Interviewer: The target is a carbon storage regulator from an unclassified Caudoviricetes virus. Its site mixes greasy side chains on strands with charged and polar loops, so how does a binder cover the first without stranding the second away from water?

Target sequence: MLVFHRKSGQGAEIKHKVSGRTYSIDYMYLEGNGAHLRINNVEIKRQLNRPFYLDEDEEVMVVPIQKDSSFRLGIDASKSVWNIRRKEVAETVATKPQMN

The starting design, a 93-residue minibinder: SELARRVRRLILRRLSPMTENASDAEVARYARRARGEIRDREARESALGMLRRARDRTEAFIRENGPKISAAVRAWLERRLAVLRITVAVLAQ

Predicted structure:
């Protein structure tokens, strides 16, 4: 049971330990009462503070959370079945040479 | 088995709308209907086990993450926990 503070461009990866089935989630930006997410390269908008499931069997729950002016991803999945890890913003900012 | 997985999907597809839109009485009525429709004892016990695990996961999530989630998310999860408790209680009868 994990809750991550995330900034735009950050996300999480949820990978099945046996099958290798993977859900890659990127937090894009907020719009109105929703959050734009990219899940396995498909962009969707989900209502803030409203949980949803990634799979038909409802094994992996995600909730885009806004609390105290910050965005967080809540992820509920069995740790015996799923590996859950943070995904950070690409290192382009940290390795970016002087641009224009 | 495939039958147990199909039974789980049937039950779980109803839980999400019931969290948002159903009274306790409506949840109990759905659970009694589902209990009557699941004739295979092994499939019913497997589905019940999965629902008990979902109940326990939801309860633990709320306990462990209360400071990190909004009041709206907590309220939704508490309602889902109530729905799971009713469903488990009815299916176990």
């Amino acid at each position: 049971m994990l809750v991550f503070h995330r900034k735009s461009g950050q996300g999480a990866e949820i990978k099945h330990k046996v099958s290798g089935r993977t859900y890659s989630i990127d937090y894009m930006y907020l719009e109105g009462n929703g959050a734009h997410l990219r899940i396995n390269n498909v962009e969707i908008k989900r209502q803030l503070n409203r949980p949803f499931y990634l799979d038909e069997d409802e094994e992996v729950m995600v909730v885009p959370i806004q609390k105290d002016s910050s965005f967080r991803l809540g992820i509920d999945a069995s740790k015996s079945v799923w590996n859950i890890r943070r995904k950070e913003v690409a290192e382009t900012v940290a390795t970016k040479p002087q641009m224009n | 088995s495939e039958l147990a997985r199909r039974v789980r999907r049937l039950i779980l597809r109803r839980l999400s709308p019931m969290t948002e839109n159903a009274s306790d009485a409506e949840v109990a009525r759905y659970a009694r209907r589902a209990r009557g429709e699941i004739r295979d004892r092994e499939a019913r016990e497997s589905a019940l086990g999965m629902l008990r695990r979902a109940r326990d996961r939801t309860e633990a999530f709320i306990r462990e993450n209360g400071p990190k989630i909004s009041a709206a998310v907590r309220a939704w999860l508490e309602r889902r926990l109530a729905v799971l408790r009713i469903t488990v209680a009815v299916l176990a009868q």

Designer: All structures and outcomes here are computed predictions, not measurements, and real binding may differ. Each round alters the best design so far, which we call the template, and is compared with it. Substitutions are always in the binder.

Interviewer: The first round is S70T, in a loop. The starting design has no reliable placement on the target, so the serine's contacts are unknown. What happens?

Designer: It is predicted to stabilize the complex greatly, and the variant becomes the template. T70 hydrogen-bonds to target N49 and rests against target N49 and K67. Threonine keeps serine's hydroxyl and adds a methyl group, which probably helps seat the loop.

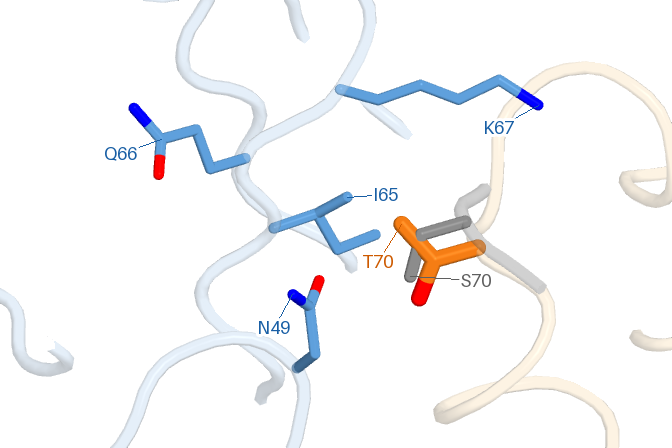
S70T beside target N49 and K67, with the old side chain gray, the new one orange and target residues blue. Throughout, dashed lines are the polar contacts of just the one model drawn; the text goes by what most predictions agree on, which may be fewer bonds.

Interviewer: What about V73N/L77V, in helix 4? V73 touches target N49 and V63, and L77 touches target M61.

Designer: That is a much poorer predicted binder, with no dependable placement. One substitution makes a nonpolar contact polar and the other shortens a side chain, so either could spoil the hydrophobic fit.

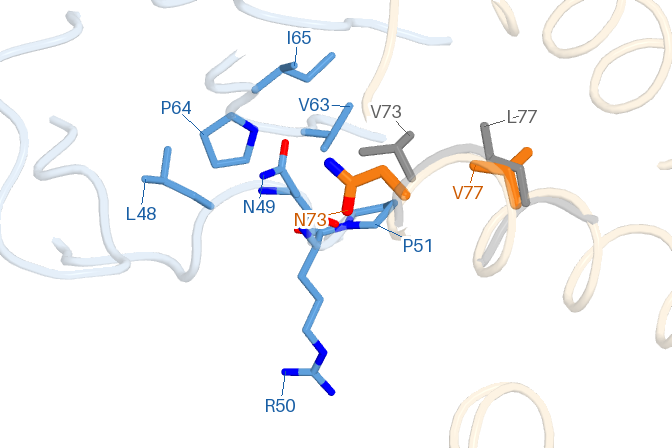
V73N/L77V laid onto the template's pose, near target N49, P51 and V63.

Interviewer: In the loop, I69 lies against target I65 and its backbone bonds to target K67, while T70 meets target N49 and K67. How does I69A/T70S fare?

Designer: It scores far below the template, and its position on the target becomes uncertain. Both substitutions remove carbon from the loop, which suggests lost packing, though their shares cannot be separated.

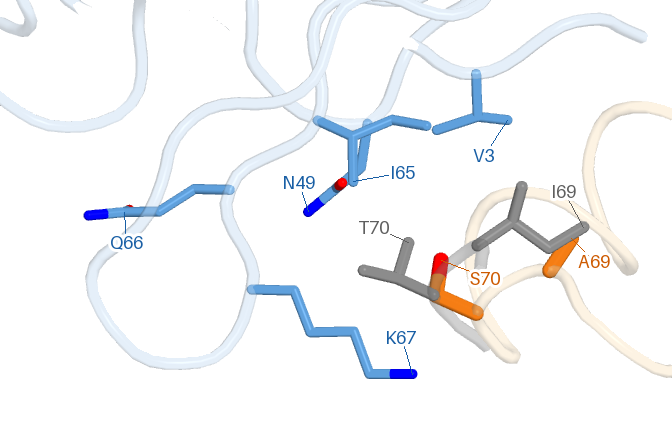
I69A/T70S with target N49, I65 and K67.

Interviewer: R9, in helix 1, lies against target E56 and D57 and forms salt bridges with both. What does R9Q do?

Designer: It is predicted to be harmful. Glutamine touches and hydrogen-bonds to target D57, and binder R8 picks up a salt bridge to that residue. Apparently this does not replace one arginine engaging two acids.

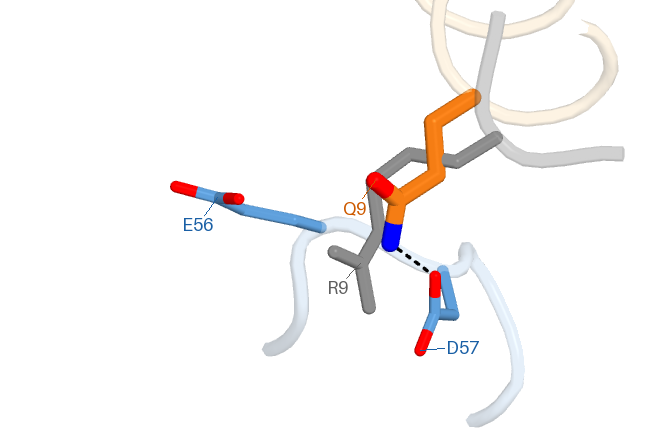
R9Q beside target E56 and D57.

Interviewer: And E20L/R80E? E20, in helix 1, pairs with target R50. R80, in helix 4, pairs with target E58 and both touches and hydrogen-bonds to target Y53.

Designer: The variant is expected to be a much weaker binder, and no clear binding arrangement emerges. Leucine cannot form a salt bridge, and E80 would face another acid. Either could be responsible.

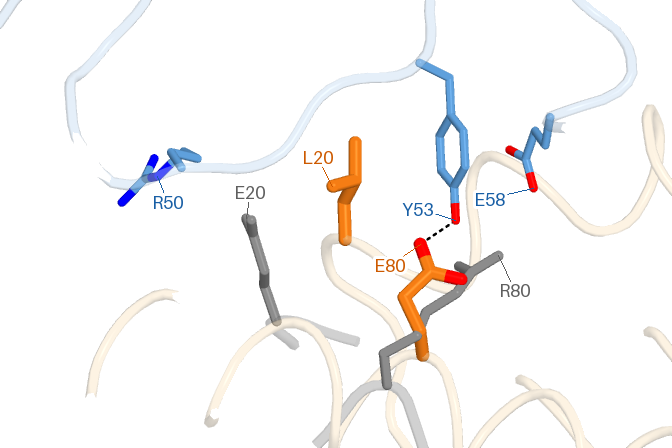
E20L/R80E with target R50, Y53 and E58.

Interviewer: Take L12M/V73A. L12, in helix 1, lies along target D57 and E58, and V73 along target N49 and V63.

Designer: The pair is predicted to destabilize the complex severely. M12 keeps only target E58. A73 touches target N49 and gains a backbone hydrogen bond with it, but loses target V63. Binder S16 also loses its hydrogen bond to target E58. Thinner packing at both positions is a plausible cause.

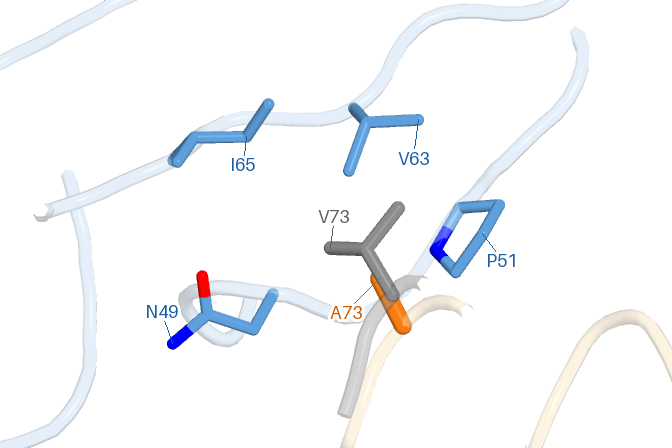
V73A near target N49 and V63.

Interviewer: N65, in helix 3, touches target V3. How does N65F compare?

Designer: It scores far below the template. Phenylalanine reaches target M1 as well as V3, but binder T70 loses contact with target K67. The ring may gain its extra surface by nudging the nearby loop out of place.

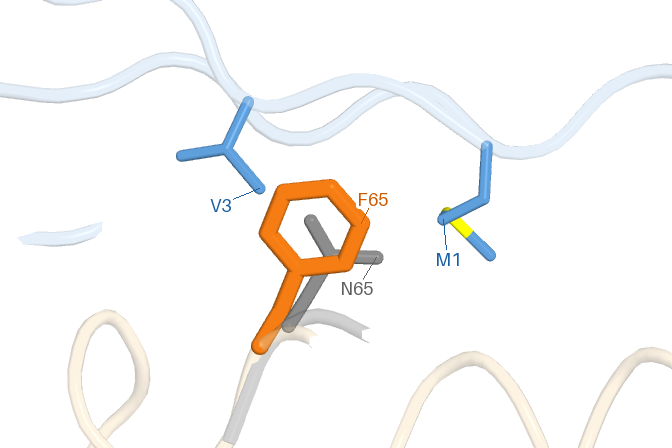
N65F beside target M1 and V3.

Interviewer: T58L/K68A is also in helix 3. T58 has no consistent partner, while K68 touches target V3 and bonds through its backbone to target R72. What follows?

Designer: This is a better predicted binder, and both substitutions enter the template. A68 keeps both contacts and L58 just grazes target D76, although binder R9 loses its salt bridge to target E56. Leucine and alanine both suit helices, and removing lysine may ease repulsion near target R72, but neither substitution can take the credit alone.

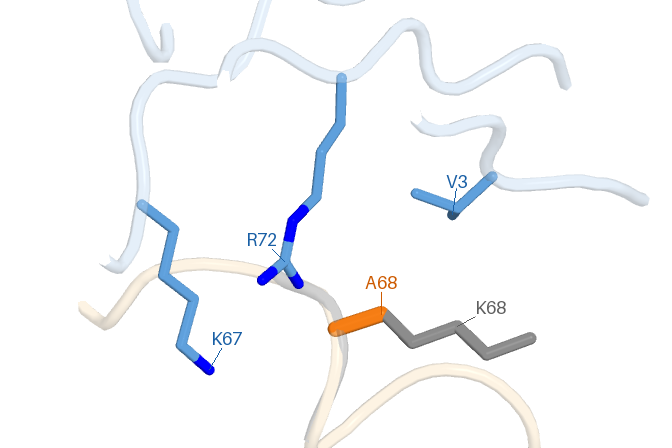
K68A with target V3, K67 and R72.

Interviewer: What of R5E/A68F? R5, in helix 1, forms salt bridges with target D57 and E59, and A68 meets target V3 and R72.

Designer: It is predicted to destabilize the complex. E5 makes no lasting contact, F68 touches target V3 but loses the backbone bond, and binder L12 slips off target D57. Repulsion from the acidic loop and crowding by the ring are both possible.

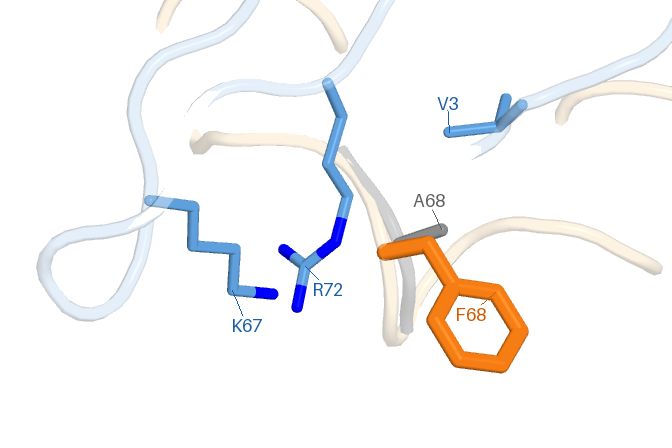
A68F with target V3, K67 and R72.

Interviewer: L12S/E20R changes the leucine against target D57 and E58 and the glutamate paired with target R50. What is the prediction?

Designer: A much poorer predicted binder, which cannot be placed with confidence. Serine offers little packing surface, and R20 would confront a like charge, so both are suspects.

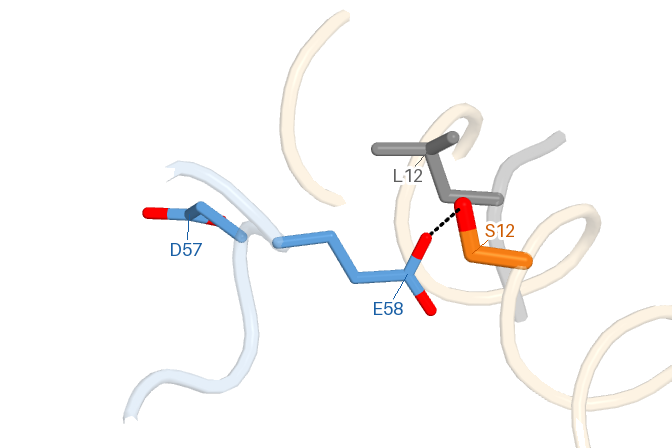
L12S beside target D57 and E58.

Interviewer: And L12E/R80K, changing that same leucine and the arginine that meets target Y53 and E58?

Designer: It is predicted to be very harmful, again leaving no settled arrangement. E12 would sit beside two acids. Lysine keeps the charge at 80 but lacks arginine's broad hydrogen-bonding tip, which may also matter.

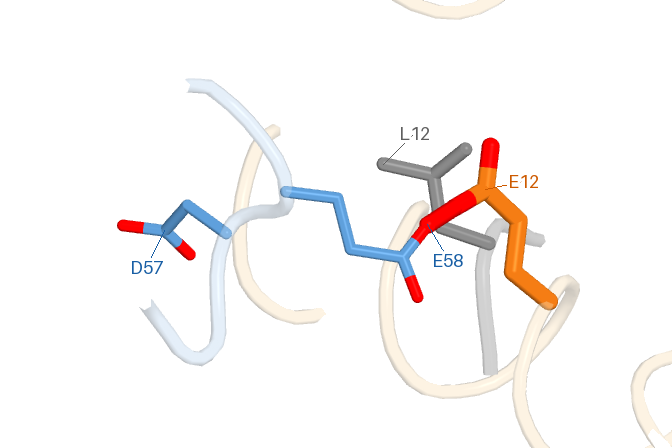
L12E beside target D57 and E58.

Interviewer: W76, in helix 4, rests on target P51. What happens with W76Y?

Designer: It is expected to be a much weaker binder. Tyrosine still touches target P51, while binder F61 loses contact with target V3. The smaller ring may shift how the binder sits, though the local contacts do not explain so large a drop.

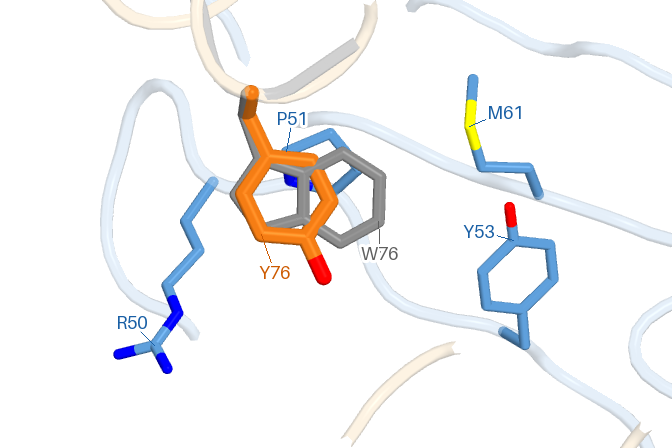
W76Y near target P51, Y53 and M61.

Interviewer: What about T70S alone, where threonine hydrogen-bonds to target N49 and touches target N49 and K67?

Designer: It scores far below the template. Serine keeps the hydrogen bond but loses both packing contacts. Together with the first round, this points to the methyl group as the important difference.

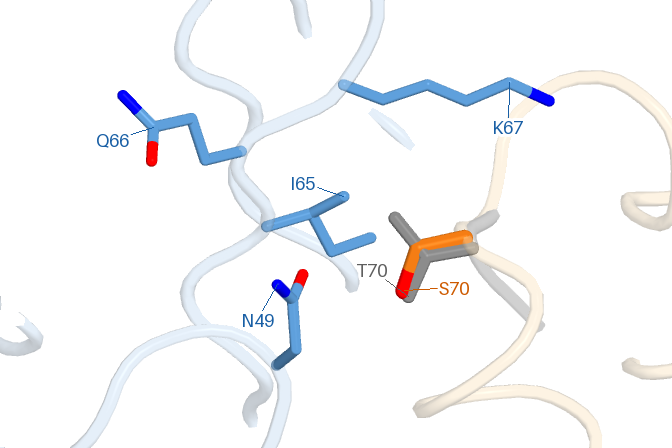
T70S beside target N49 and K67.

Interviewer: W76Q/R80Y replaces the tryptophan on target P51 and the arginine at target Y53 and E58. How does it do?

Designer: It is predicted to destabilize the complex greatly, with no trustworthy placement. Giving up both a broad ring at 76 and a positive charge at 80 probably loosens helix 4 from the target.

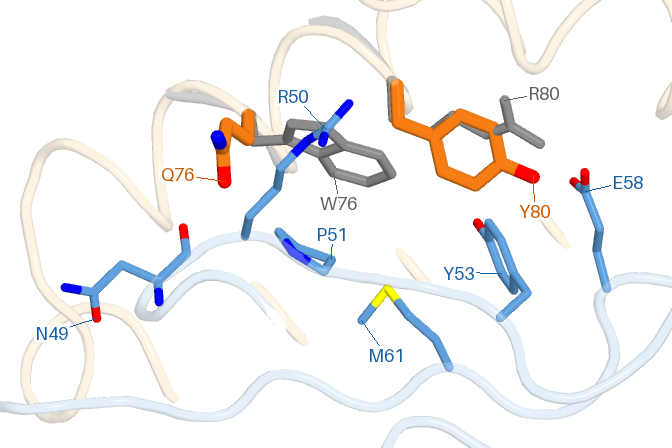
W76Q/R80Y laid onto the template's pose, near target P51, Y53 and E58.

Interviewer: Consider L10R/P67R. L10, in helix 1, has no regular target contact, and P67, in helix 3, bonds through its backbone to target K67.

Designer: The variant is expected to be a much stronger binder and becomes the template. R10 still has no regular partner, and R67 keeps the backbone bond. Binder R9 regains its salt bridge to target E56, while the hydrogen bonds from binder S16 to target E58 and binder R80 to target Y53 disappear. These contacts do not readily explain the gain.

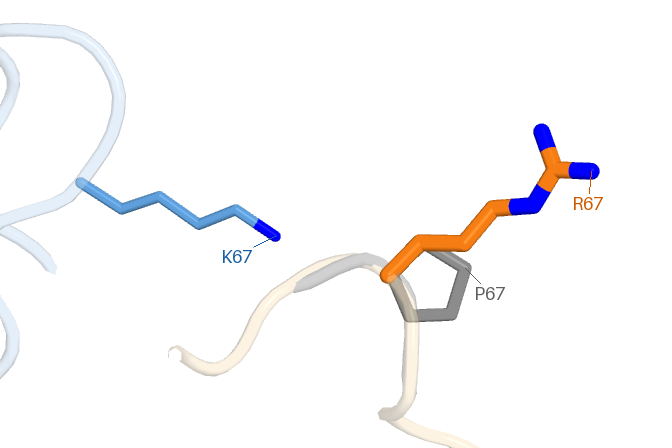
P67R beside target K67.

Interviewer: What does R67P do, keeping R10 and changing only the residue whose backbone bonds to target K67?

Designer: It scores below the template, although the backbone bond remains. So arginine at 67 contributes in its own right, perhaps because proline constrains the backbone unfavorably. The drop is smaller than the previous gain, leaving room for a contribution from R10.

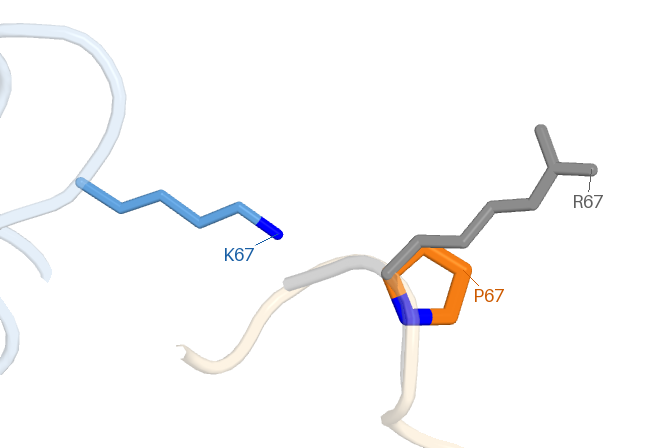
R67P beside target K67.

Interviewer: And R9N/L77W? R9 pairs with target E56 and D57, and L77 lies against target M61.

Designer: That is predicted to be very harmful, and the binder has no well-defined position. Asparagine is short and neutral, while tryptophan may be too bulky for the leucine's space. The two effects are not separated here.

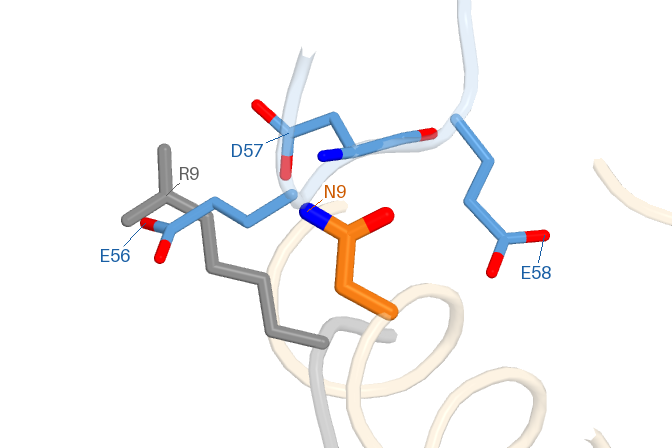
R9N laid onto the template's pose, near target E56, D57 and E58.

Interviewer: L12 sits against two acids, target D57 and E58. How does L12R fare?

Designer: It is a poorer predicted binder. R12 touches both and adds a salt bridge to target D57 and a hydrogen bond to its backbone. Binder S16 bonds to target E58, binder R57 pairs with target D76, and binder R80 touches target Y53, but R9 stops resting against target D57. The neighboring arginines may compete, though the contacts alone would not suggest a loss.

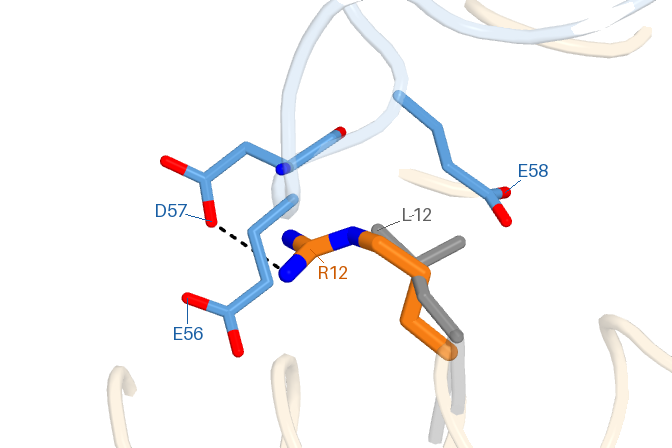
L12R with target E56, D57 and E58.

Interviewer: What about R9K, at the arginine bridging target E56 and D57?

Designer: It is expected to be a weaker binder. Lysine touches and pairs with target E56 only. As glutamine kept only target D57, arginine's advantage seems to be a forked tip that reaches both.

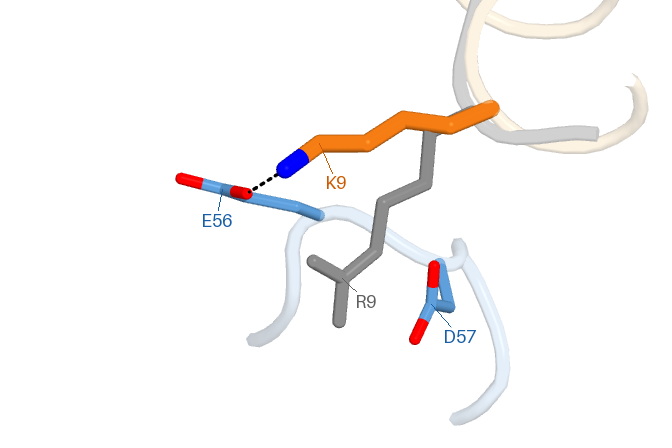
R9K beside target E56 and D57.

Interviewer: Which design comes out best overall?

Designer: The template carrying L10R/T58L/P67R/K68A/S70T. It is a far better predicted binder than the start, with a confidently modelled interface.

Its sequence: SELARRVRRRILRRLSPMTENASDAEVARYARRARGEIRDREARESALGMLRRARDRLEAFIRENGRAITAAVRAWLERRLAVLRITVAVLAQ

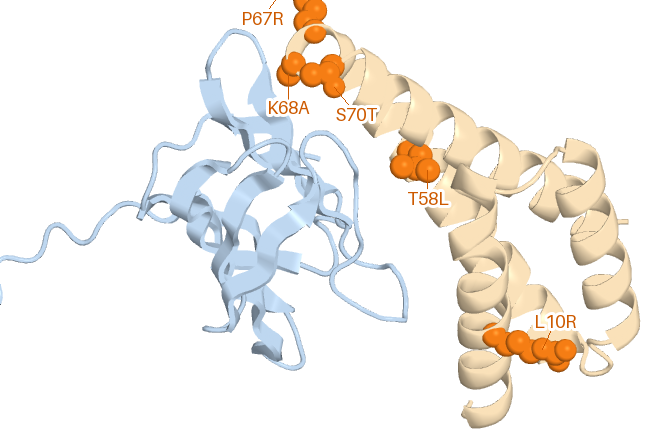
The whole final complex, with the target pale blue, the binder pale orange and side chains that differ from the start as orange spheres.

Interviewer: What does this target want from a binder?

Designer: The predictions favor closely fitted packing with complementary charges around it. Single substitutions give the clearest evidence: threonine at 70 against target N49 and K67, tryptophan at 76 on target P51, arginine at 9 across target E56 and D57, and arginine over proline at 67.

Paired substitutions suggest keeping aliphatic side chains at binder I69, V73 and L77, facing target I65, V63 and M61, and a small alanine at 68 by target V3. They also support an acid at 20 for target R50 and arginine at 80 for target E58. Binder F61 covers target M1, V3, M61 and D76, but is never varied.

The predictions disfavor trimming those packing residues, putting phenylalanine at 65 and perhaps 68, and setting like charges face to face. Nor do they reward every added salt bridge: at binder position 12, leucine scores above arginine even beside two acids.